Target, an HTH gntR-type domain-containing protein from Mycoplasmatota: MPDSKLDVFMRIKNHFKSLIEKGAYLEGEPLPSVRNAALDLGVNPNTVQKAYQALESDGLIEILPKKGAYVKAYETSDQHLIDALKHILDELKQKREIDEIIKLIKNYLGGNPL

Starting minibinder: MLEELARMSDEELAEYLMEQQRRAYERRLRAKGVSPEEARERWREVEDFMGRFLGKDRSSFSPEEVGLLSLTFKSKLRNLRREIAEALQ

Predicted structure:
């Protein structure tokens, strides 16, 4: 059942990632213990542990050896950049057509300096 | 007020937990410059996700989603009860 294990691992990871990003888990909140999560979900503890390790690699949690897994922040550095981008785009829409803005962004991201 | 919290049923405490989560969530978004209206809209997505589960409309969730949400809810209540008990010491 290797493919089934990988699917369960990703579902657990994506569940907690979604909850953290939506703010259902706040900074400093503990996730369920690996043991409790495995028992409640009927899955191997190693699968839960790998999901938590992937969340830590994404910067969403910190695993403390004797305390467990804790949420670092929903807002990664990227969220404040996304919010700033939205603000900039709102201003640009007042001065240019949407198609022009899209072309500008595509050219810049394609390696053409503005 | 702590003694009242300690005597609440799981359902009563869940309602308290959701209100505390809302306040914390909106406060953090406003501190980052998000408008109050947008902060409420983003919270509504969280509340809708959690409220469909809490409102017993679980038919829209897969068995795995129900299990994951149940685990999440149990964990948050367990942690809150522990915090209340520690504060009463």

Nothing here is measured in the lab: all structures and binding effects are computed predictions.

## Mutant 1

What does p.Arg28Lys + p.Gly67Lys, in the binder's helices 2 and 4, do to the starting design?

Result: Predicted binding is stronger, making this the baseline. Arg28 packed against target Leu26 and Glu27 and hydrogen-bonded to Glu27's backbone; Lys28 forms a salt bridge with Glu27 instead. Gly67 only grazed target Leu41, whereas lysine reaches its backbone with a hydrogen bond. Either could account for the gain.

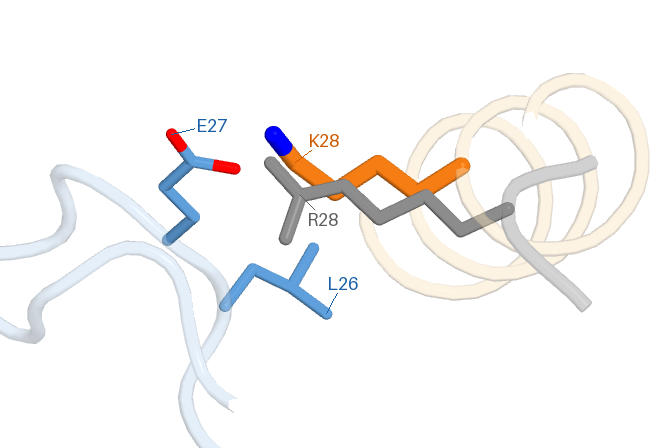
p.Arg28Lys beside target Leu26 and Glu27, with the old side chain gray, the new one orange and target residues blue. Here and below, any dashes link polar atoms that lie close in one sampled model; a bond that most other predictions lack is treated as absent in the text.

## Mutant 2

How does p.Leu71Ile + p.Asn79Tyr fare in helix 4?

Result: It scores far below the baseline, with no reliable placement on the target. Leu71 sat against target Pro32, Ala37, Asp40 and Leu41, while Asn79 just brushed target Pro30. Isoleucine's branching near the backbone or tyrosine's bulk may spoil the fit.

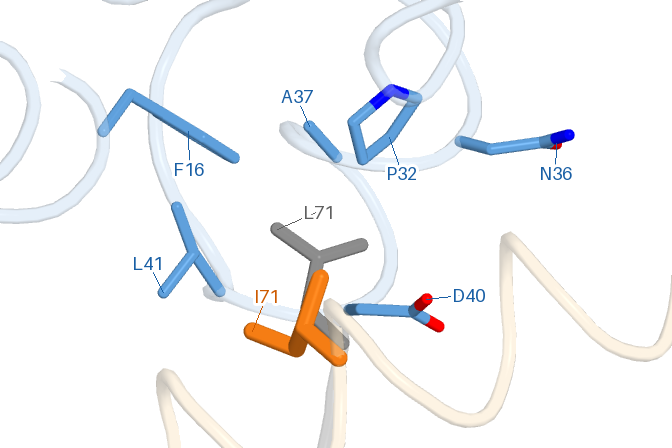
p.Leu71Ile among target Phe16, Pro32, Ala37 and Leu41.

## Mutant 3

What about p.Phe49Leu + p.Leu71Trp, in helices 3 and 4?

Result: Predicted binding is much weaker, and the binder's position is uncertain. The ring that rested on target Leu19 is gone from position 49, and tryptophan may be too large for Leu71's site.

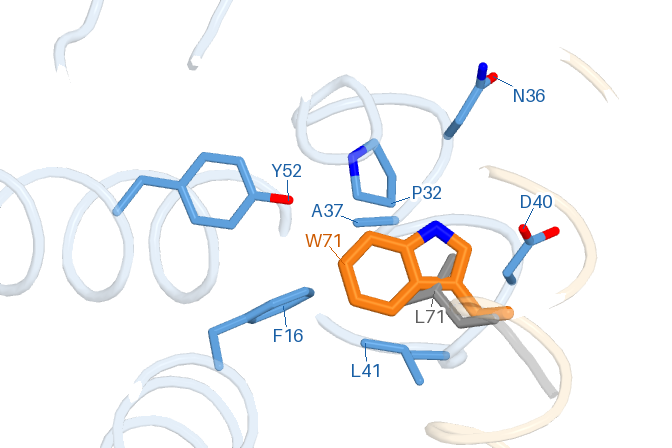
p.Leu71Trp among target Phe16, Pro32, Asp40 and Tyr52.

## Mutant 4

Where does p.Lys32Val + p.Leu68Thr, in helices 2 and 4, land?

Result: Below the baseline. Lys32 hardly touched the target, and valine finds target His80, Asp83 and Ala84. Thr68 still hydrogen-bonds to target His15 and picks up Leu19, but drops leucine's packing on Ile12 and Leu41. A small polar side chain probably covers this greasy patch poorly.

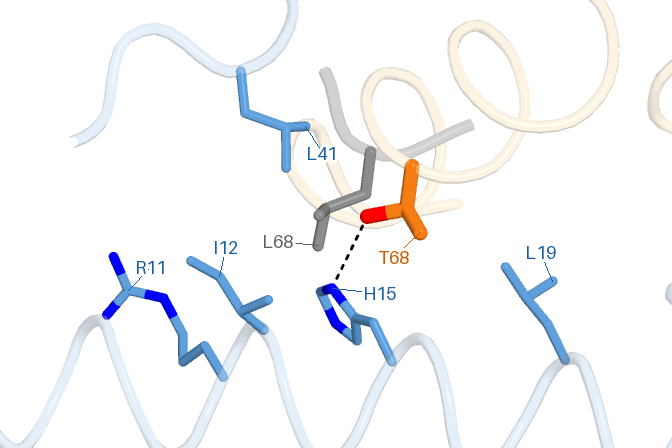
p.Leu68Thr near target Ile12, His15, Leu19 and Leu41.

## Mutant 5

What happens with p.Phe49Leu + p.Glu64Asp, in helices 3 and 4?

Result: Predicted binding is stronger, and both mutations join the baseline. Glu64 merely lay against target Arg11; the shorter aspartate adds a salt bridge. Leu49 nearly lets go of target Leu19, while binder Glu45 gains contact with target Lys22. Since Leu49 is tolerated here, Trp71 is the likelier problem in mutant 3.

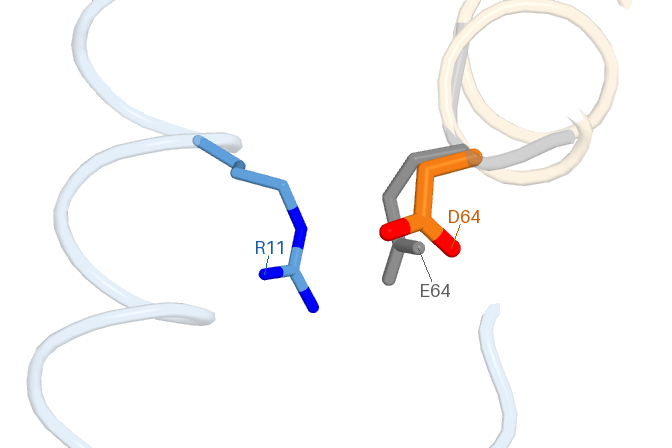
p.Glu64Asp beside target Arg11.

## Mutant 6

How does p.Lys32Ile + p.Arg42Pro, in helices 2 and 3, compare?

Result: It scores below the baseline. Lys32, which by now pairs with target Glu75 and touches His80, gives way to an isoleucine on target Leu81. Pro42 meets target Lys22, where arginine only skimmed Asp83. The lost salt bridge may matter, and proline can strain a helix.

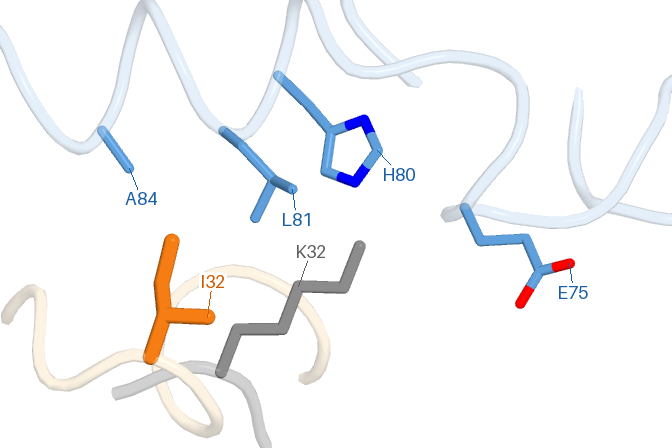
p.Lys32Ile near target Glu75, His80 and Leu81.

## Mutant 7

What follows from p.Asp64Glu + p.Leu68His in helix 4?

Result: Much weaker predicted binding. Glu64 keeps the salt bridge to target Arg11, so suspicion falls on His68. It retains packing on target His15 and Leu41 but loses Arg11, Ile12 and the backbone hydrogen bond to His15. As with threonine, a polar residue seems a poor substitute for leucine.

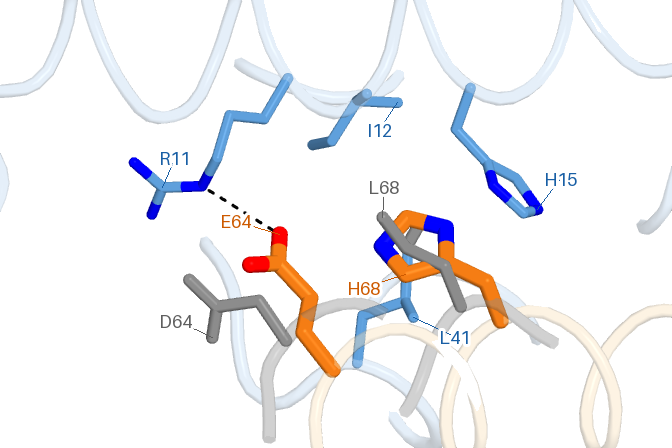
p.Asp64Glu + p.Leu68His with target Arg11, Ile12, His15 and Leu41.

## Mutant 8

How does p.Val46Phe + p.Leu71Val, in helices 3 and 4, score?

Result: Far below the baseline. Phe46 keeps valine's contact with target Ala24 but not Lys22, which binder Glu45 also leaves. Val71 touches the same target residues as leucine, though its shorter side chain may fill the space less well.

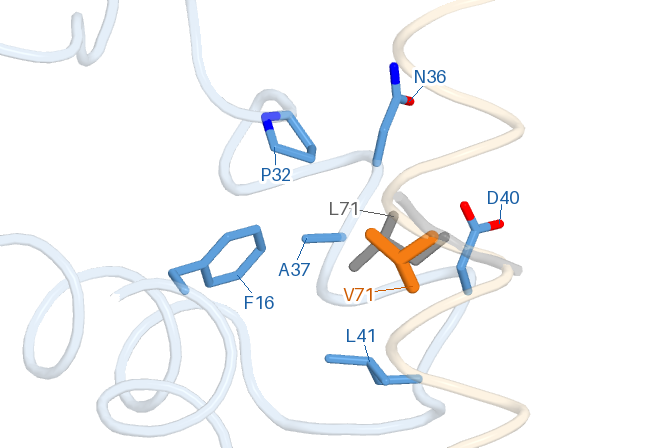
p.Leu71Val among target Pro32, Ala37, Asp40 and Leu41.

## Mutant 9

What does p.Val46Leu + p.Thr72Ser do in those same helices?

Result: Predicted binding is weaker. Ser72 preserves threonine's hydrogen bond to target His15 and adds one to Tyr25. However, position 46 and binder Glu45 again lose target Lys22, suggesting that larger residues at 46 disturb this edge. Binder Gln21 also trades target Glu29 for backbone hydrogen bonds to Gly23 and Ala24.

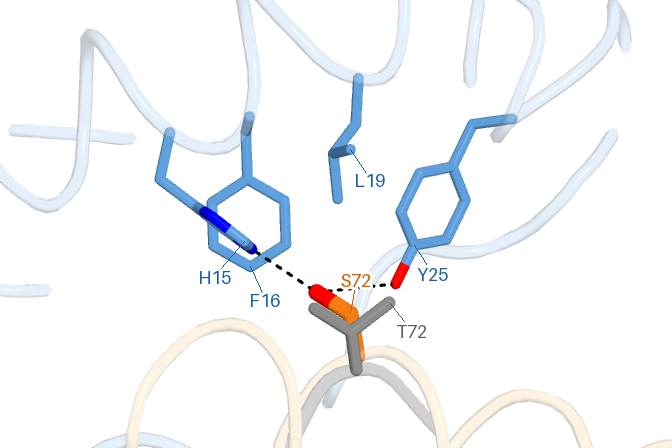
p.Thr72Ser near target His15 and Tyr25.

## Mutant 10

What comes of p.Gln21Phe + p.Leu29Arg in helix 2?

Result: The mutant scores far below the baseline and has no dependable binding position. Phenylalanine cannot make Gln21's hydrogen bond to target Glu29. Leu29 had no lasting target contact, so arginine there might act through the binder's own fold.

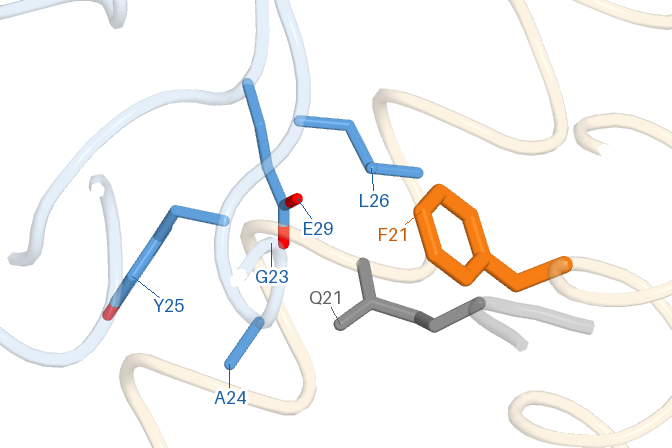
p.Gln21Phe laid onto the earlier design's pose, near target Leu26 and Glu29.

## Mutant 11

And p.Leu29Met + p.Lys32Arg, also in helix 2?

Result: Predicted binding is stronger, giving a new baseline. Position 32 leaves target Glu75 and His80 to form a salt bridge with Glu27 and rest on Tyr74. Binder Lys28 gains packing on target Glu27 too. Met29, like leucine, makes no steady target contact, so any contribution is probably indirect.

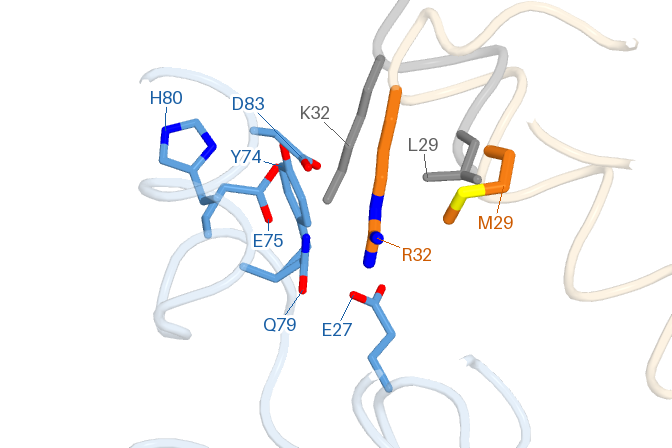
p.Leu29Met + p.Lys32Arg with target Glu27, Tyr74, Glu75 and His80.

## Mutant 12

Where does p.Arg42Leu + p.Leu71Ile, in helices 3 and 4, end up?

Result: It scores below the baseline. Neither residue at 42 holds onto the target, and Ile71 keeps leucine's partners, although binder Met50 loses target Leu19. These contacts explain little; the shape of side chain 71 may matter.

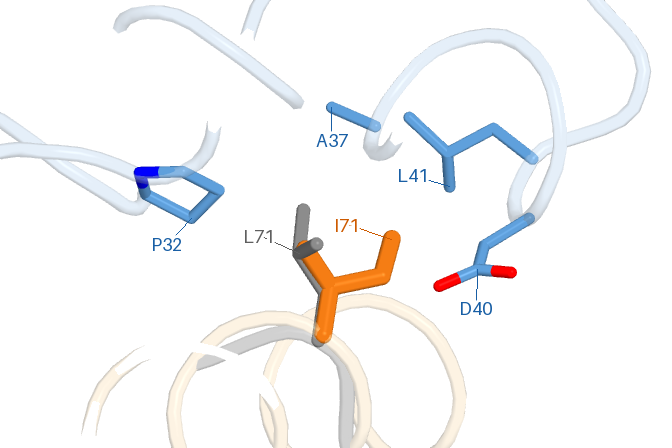
p.Leu71Ile with the old binder laid onto the new pose, among target Pro32, Ala37, Asp40 and Leu41.

## Mutant 13

What is the effect of p.Arg32Glu + p.Leu54Pro, in helix 2 and a loop?

Result: Stronger predicted binding, so both are kept. Neither new residue steadily touches the target, and the salt bridges from binder positions 28 and 32 to target Glu27 disappear. Elsewhere, binder Leu71 gains target Phe16, Lys67 packs against Leu41, and Leu49 reaches Lys22. Proline may stiffen the loop and help seat helix 4, but the contacts cannot establish that.

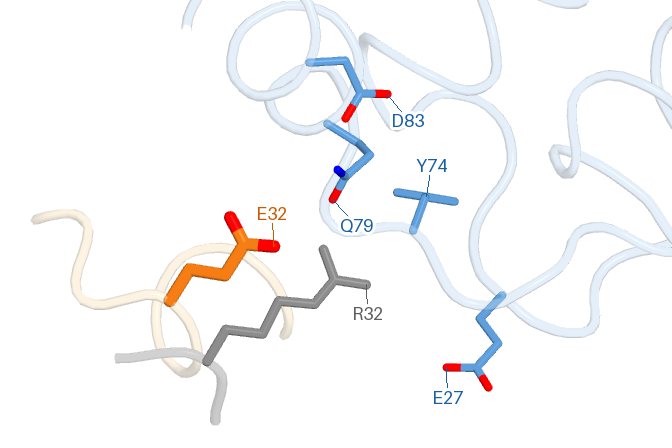
p.Arg32Glu near target Glu27 and Tyr74.

## Mutant 14

How does p.Leu49Arg + p.Ser75Lys, in helices 3 and 4, perform?

Result: Predicted binding is far weaker, with no trustworthy arrangement of the complex. Leu49 lay against target Lys22, which could repel arginine. Ser75 sat on target Pro32, where a long lysine may not fit.

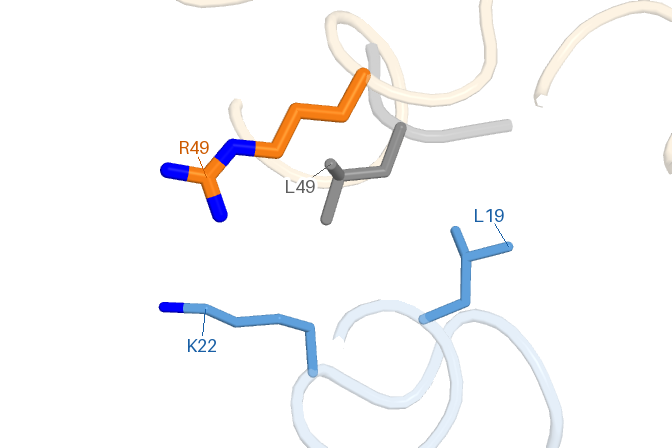
p.Leu49Arg laid onto the earlier design's pose, near target Leu19 and Lys22.

## Mutant 15

What does p.Glu65Asp + p.Lys76Leu do in helix 4?

Result: It falls far below the baseline, and its placement is unresolved. Glu65 had no stable target contact, but Lys76 hydrogen-bonded to target Ala24's backbone, lay along Tyr25 and paired with Glu29. Leucine can make neither polar interaction, so it is the likelier cause.

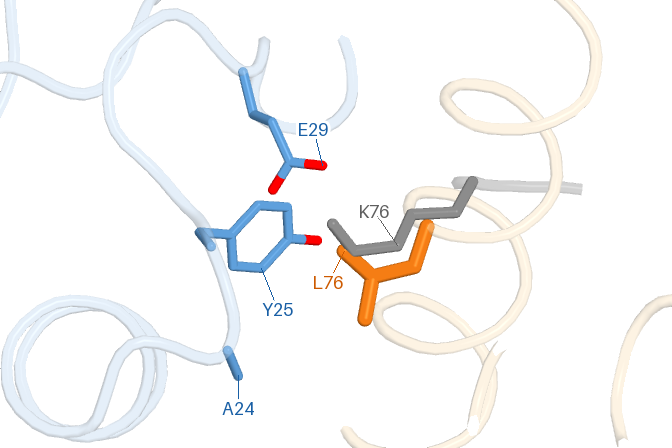
p.Lys76Leu near target Ala24, Tyr25 and Glu29.

## Mutant 16

What about p.Lys67Glu + p.Leu71Phe in the same helix?

Result: Predicted binding is much weaker. Glu67 still touches target Leu41, but brings negative charge toward a patch containing target Asp40. Phe71 swaps target Phe16 for Asn36, while binder Lys74 loses its salt bridge to Asp40 and binder Thr72 its hydrogen bond to target Tyr25. The ring may be nudging the helix aside.

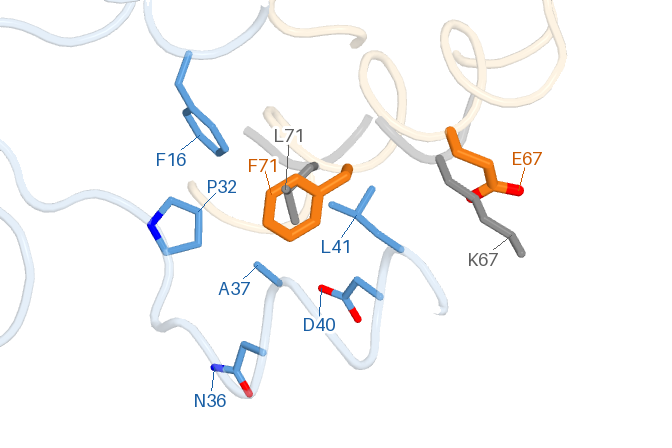
p.Lys67Glu + p.Leu71Phe with target Phe16, Asn36, Asp40 and Leu41.

## Mutant 17

How does p.Ser75Val + p.Lys76Tyr, further along helix 4, fare?

Result: It scores far below the baseline, without a credible docking position. Tyrosine lacks the charge that Lys76 offered target Glu29, and valine may crowd target Pro32 where serine fitted.

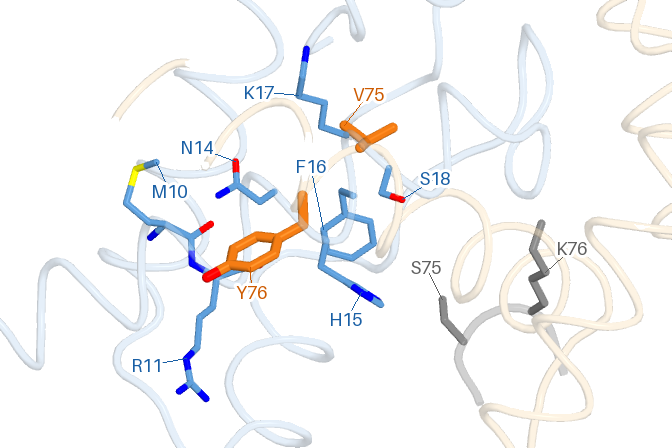
p.Ser75Val + p.Lys76Tyr laid onto the earlier design's pose, with target Arg11, Asn14, His15 and Phe16.

## Mutant 18

What happens with p.Val46Leu + p.Ser75Gln, in helices 3 and 4?

Result: Predicted binding is far weaker, and how the proteins meet is unclear. Val46 rested on target Ala24, and Ser75 on Pro32. Leu46 still allowed a defined complex in mutant 9, which points to glutamine being too large at 75.

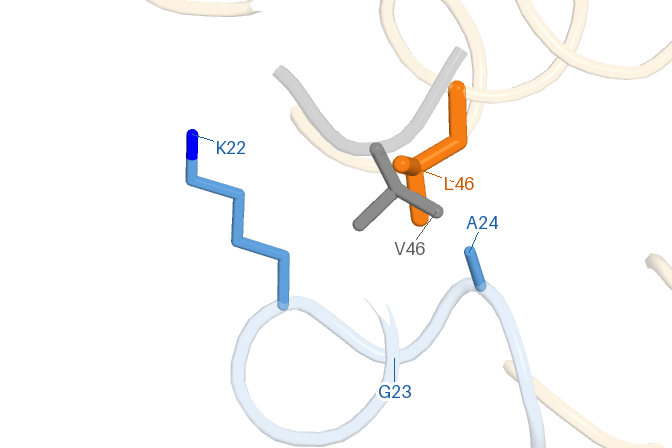
p.Val46Leu near target Lys22, Gly23 and Ala24.

## Mutant 19

Where does p.Met50Ser + p.Arg78Trp, in helices 3 and 4, land?

Result: Far below the baseline. Ser50 scarcely reaches target Ala24, which methionine covered. Trp78 gives up arginine's salt bridge to target Asp40 and finds no steady replacement. Binder Leu71 also loses target Phe16, and contacts gained elsewhere do not appear to compensate.

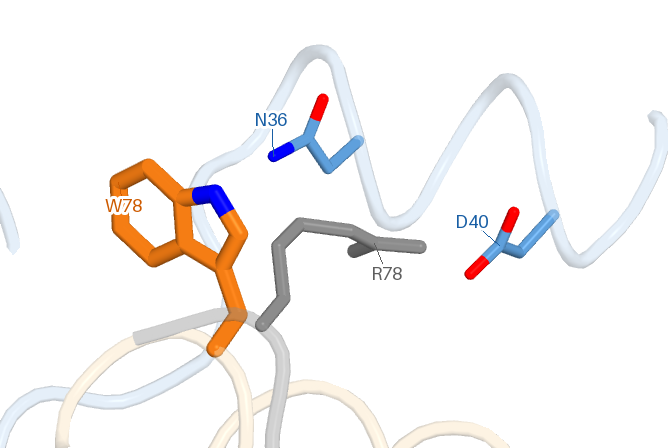
p.Arg78Trp near target Asn36 and Asp40.

## What the predictions favor

The best design is mutant 13, with far stronger predicted binding than the start and a confidently modelled interface. It carries p.Arg28Lys + p.Leu29Met + p.Lys32Glu + p.Phe49Leu + p.Leu54Pro + p.Glu64Asp + p.Gly67Lys.

Final sequence: MLEELARMSDEELAEYLMEQQRRAYERKMRAEGVSPEEARERWREVEDLMGRFPGKDRSSFSPDEVKLLSLTFKSKLRNLRREIAEALQ

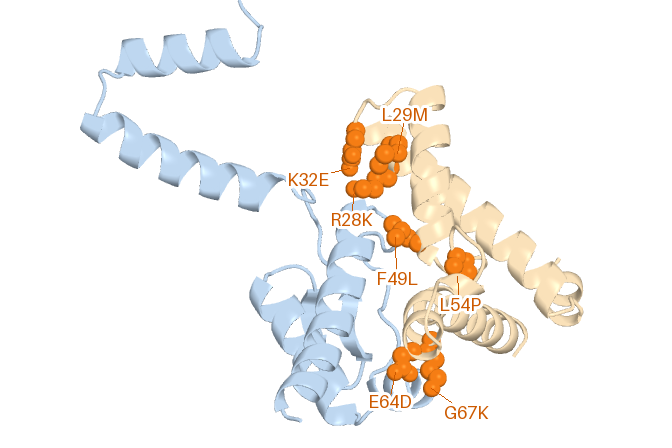
The final complex, with the target pale blue, the binder pale orange and side chains that differ from the start as orange spheres.

Mutations came in pairs, so individual preferences are inferred. The predictions favor a helix 4 anchored by leucines: binder Leu68 on target Arg11, His15 and Leu41, and binder Leu71 against target Phe16, Pro32, Ala37, Asp40 and Leu41. Beside them, the binder has a hydroxyl at 72 for target Tyr25 and a small serine at 75 against Pro32.

Positive charges suit the target's acids: binder Lys76 meets target Glu29, and binder Lys74 and Arg78 meet target Asp40. In helix 3, moderate nonpolar side chains at 46, 49 and 50 cover target Lys22 and Ala24, with binder Glu45 pairing with Lys22. Salt bridges to target Glu27 look dispensable.

The predictions argue against polar residues at 68, aromatic or beta-branched replacements at 71, extra bulk at 46 or 75, and removing the positive charge at 76 or 78.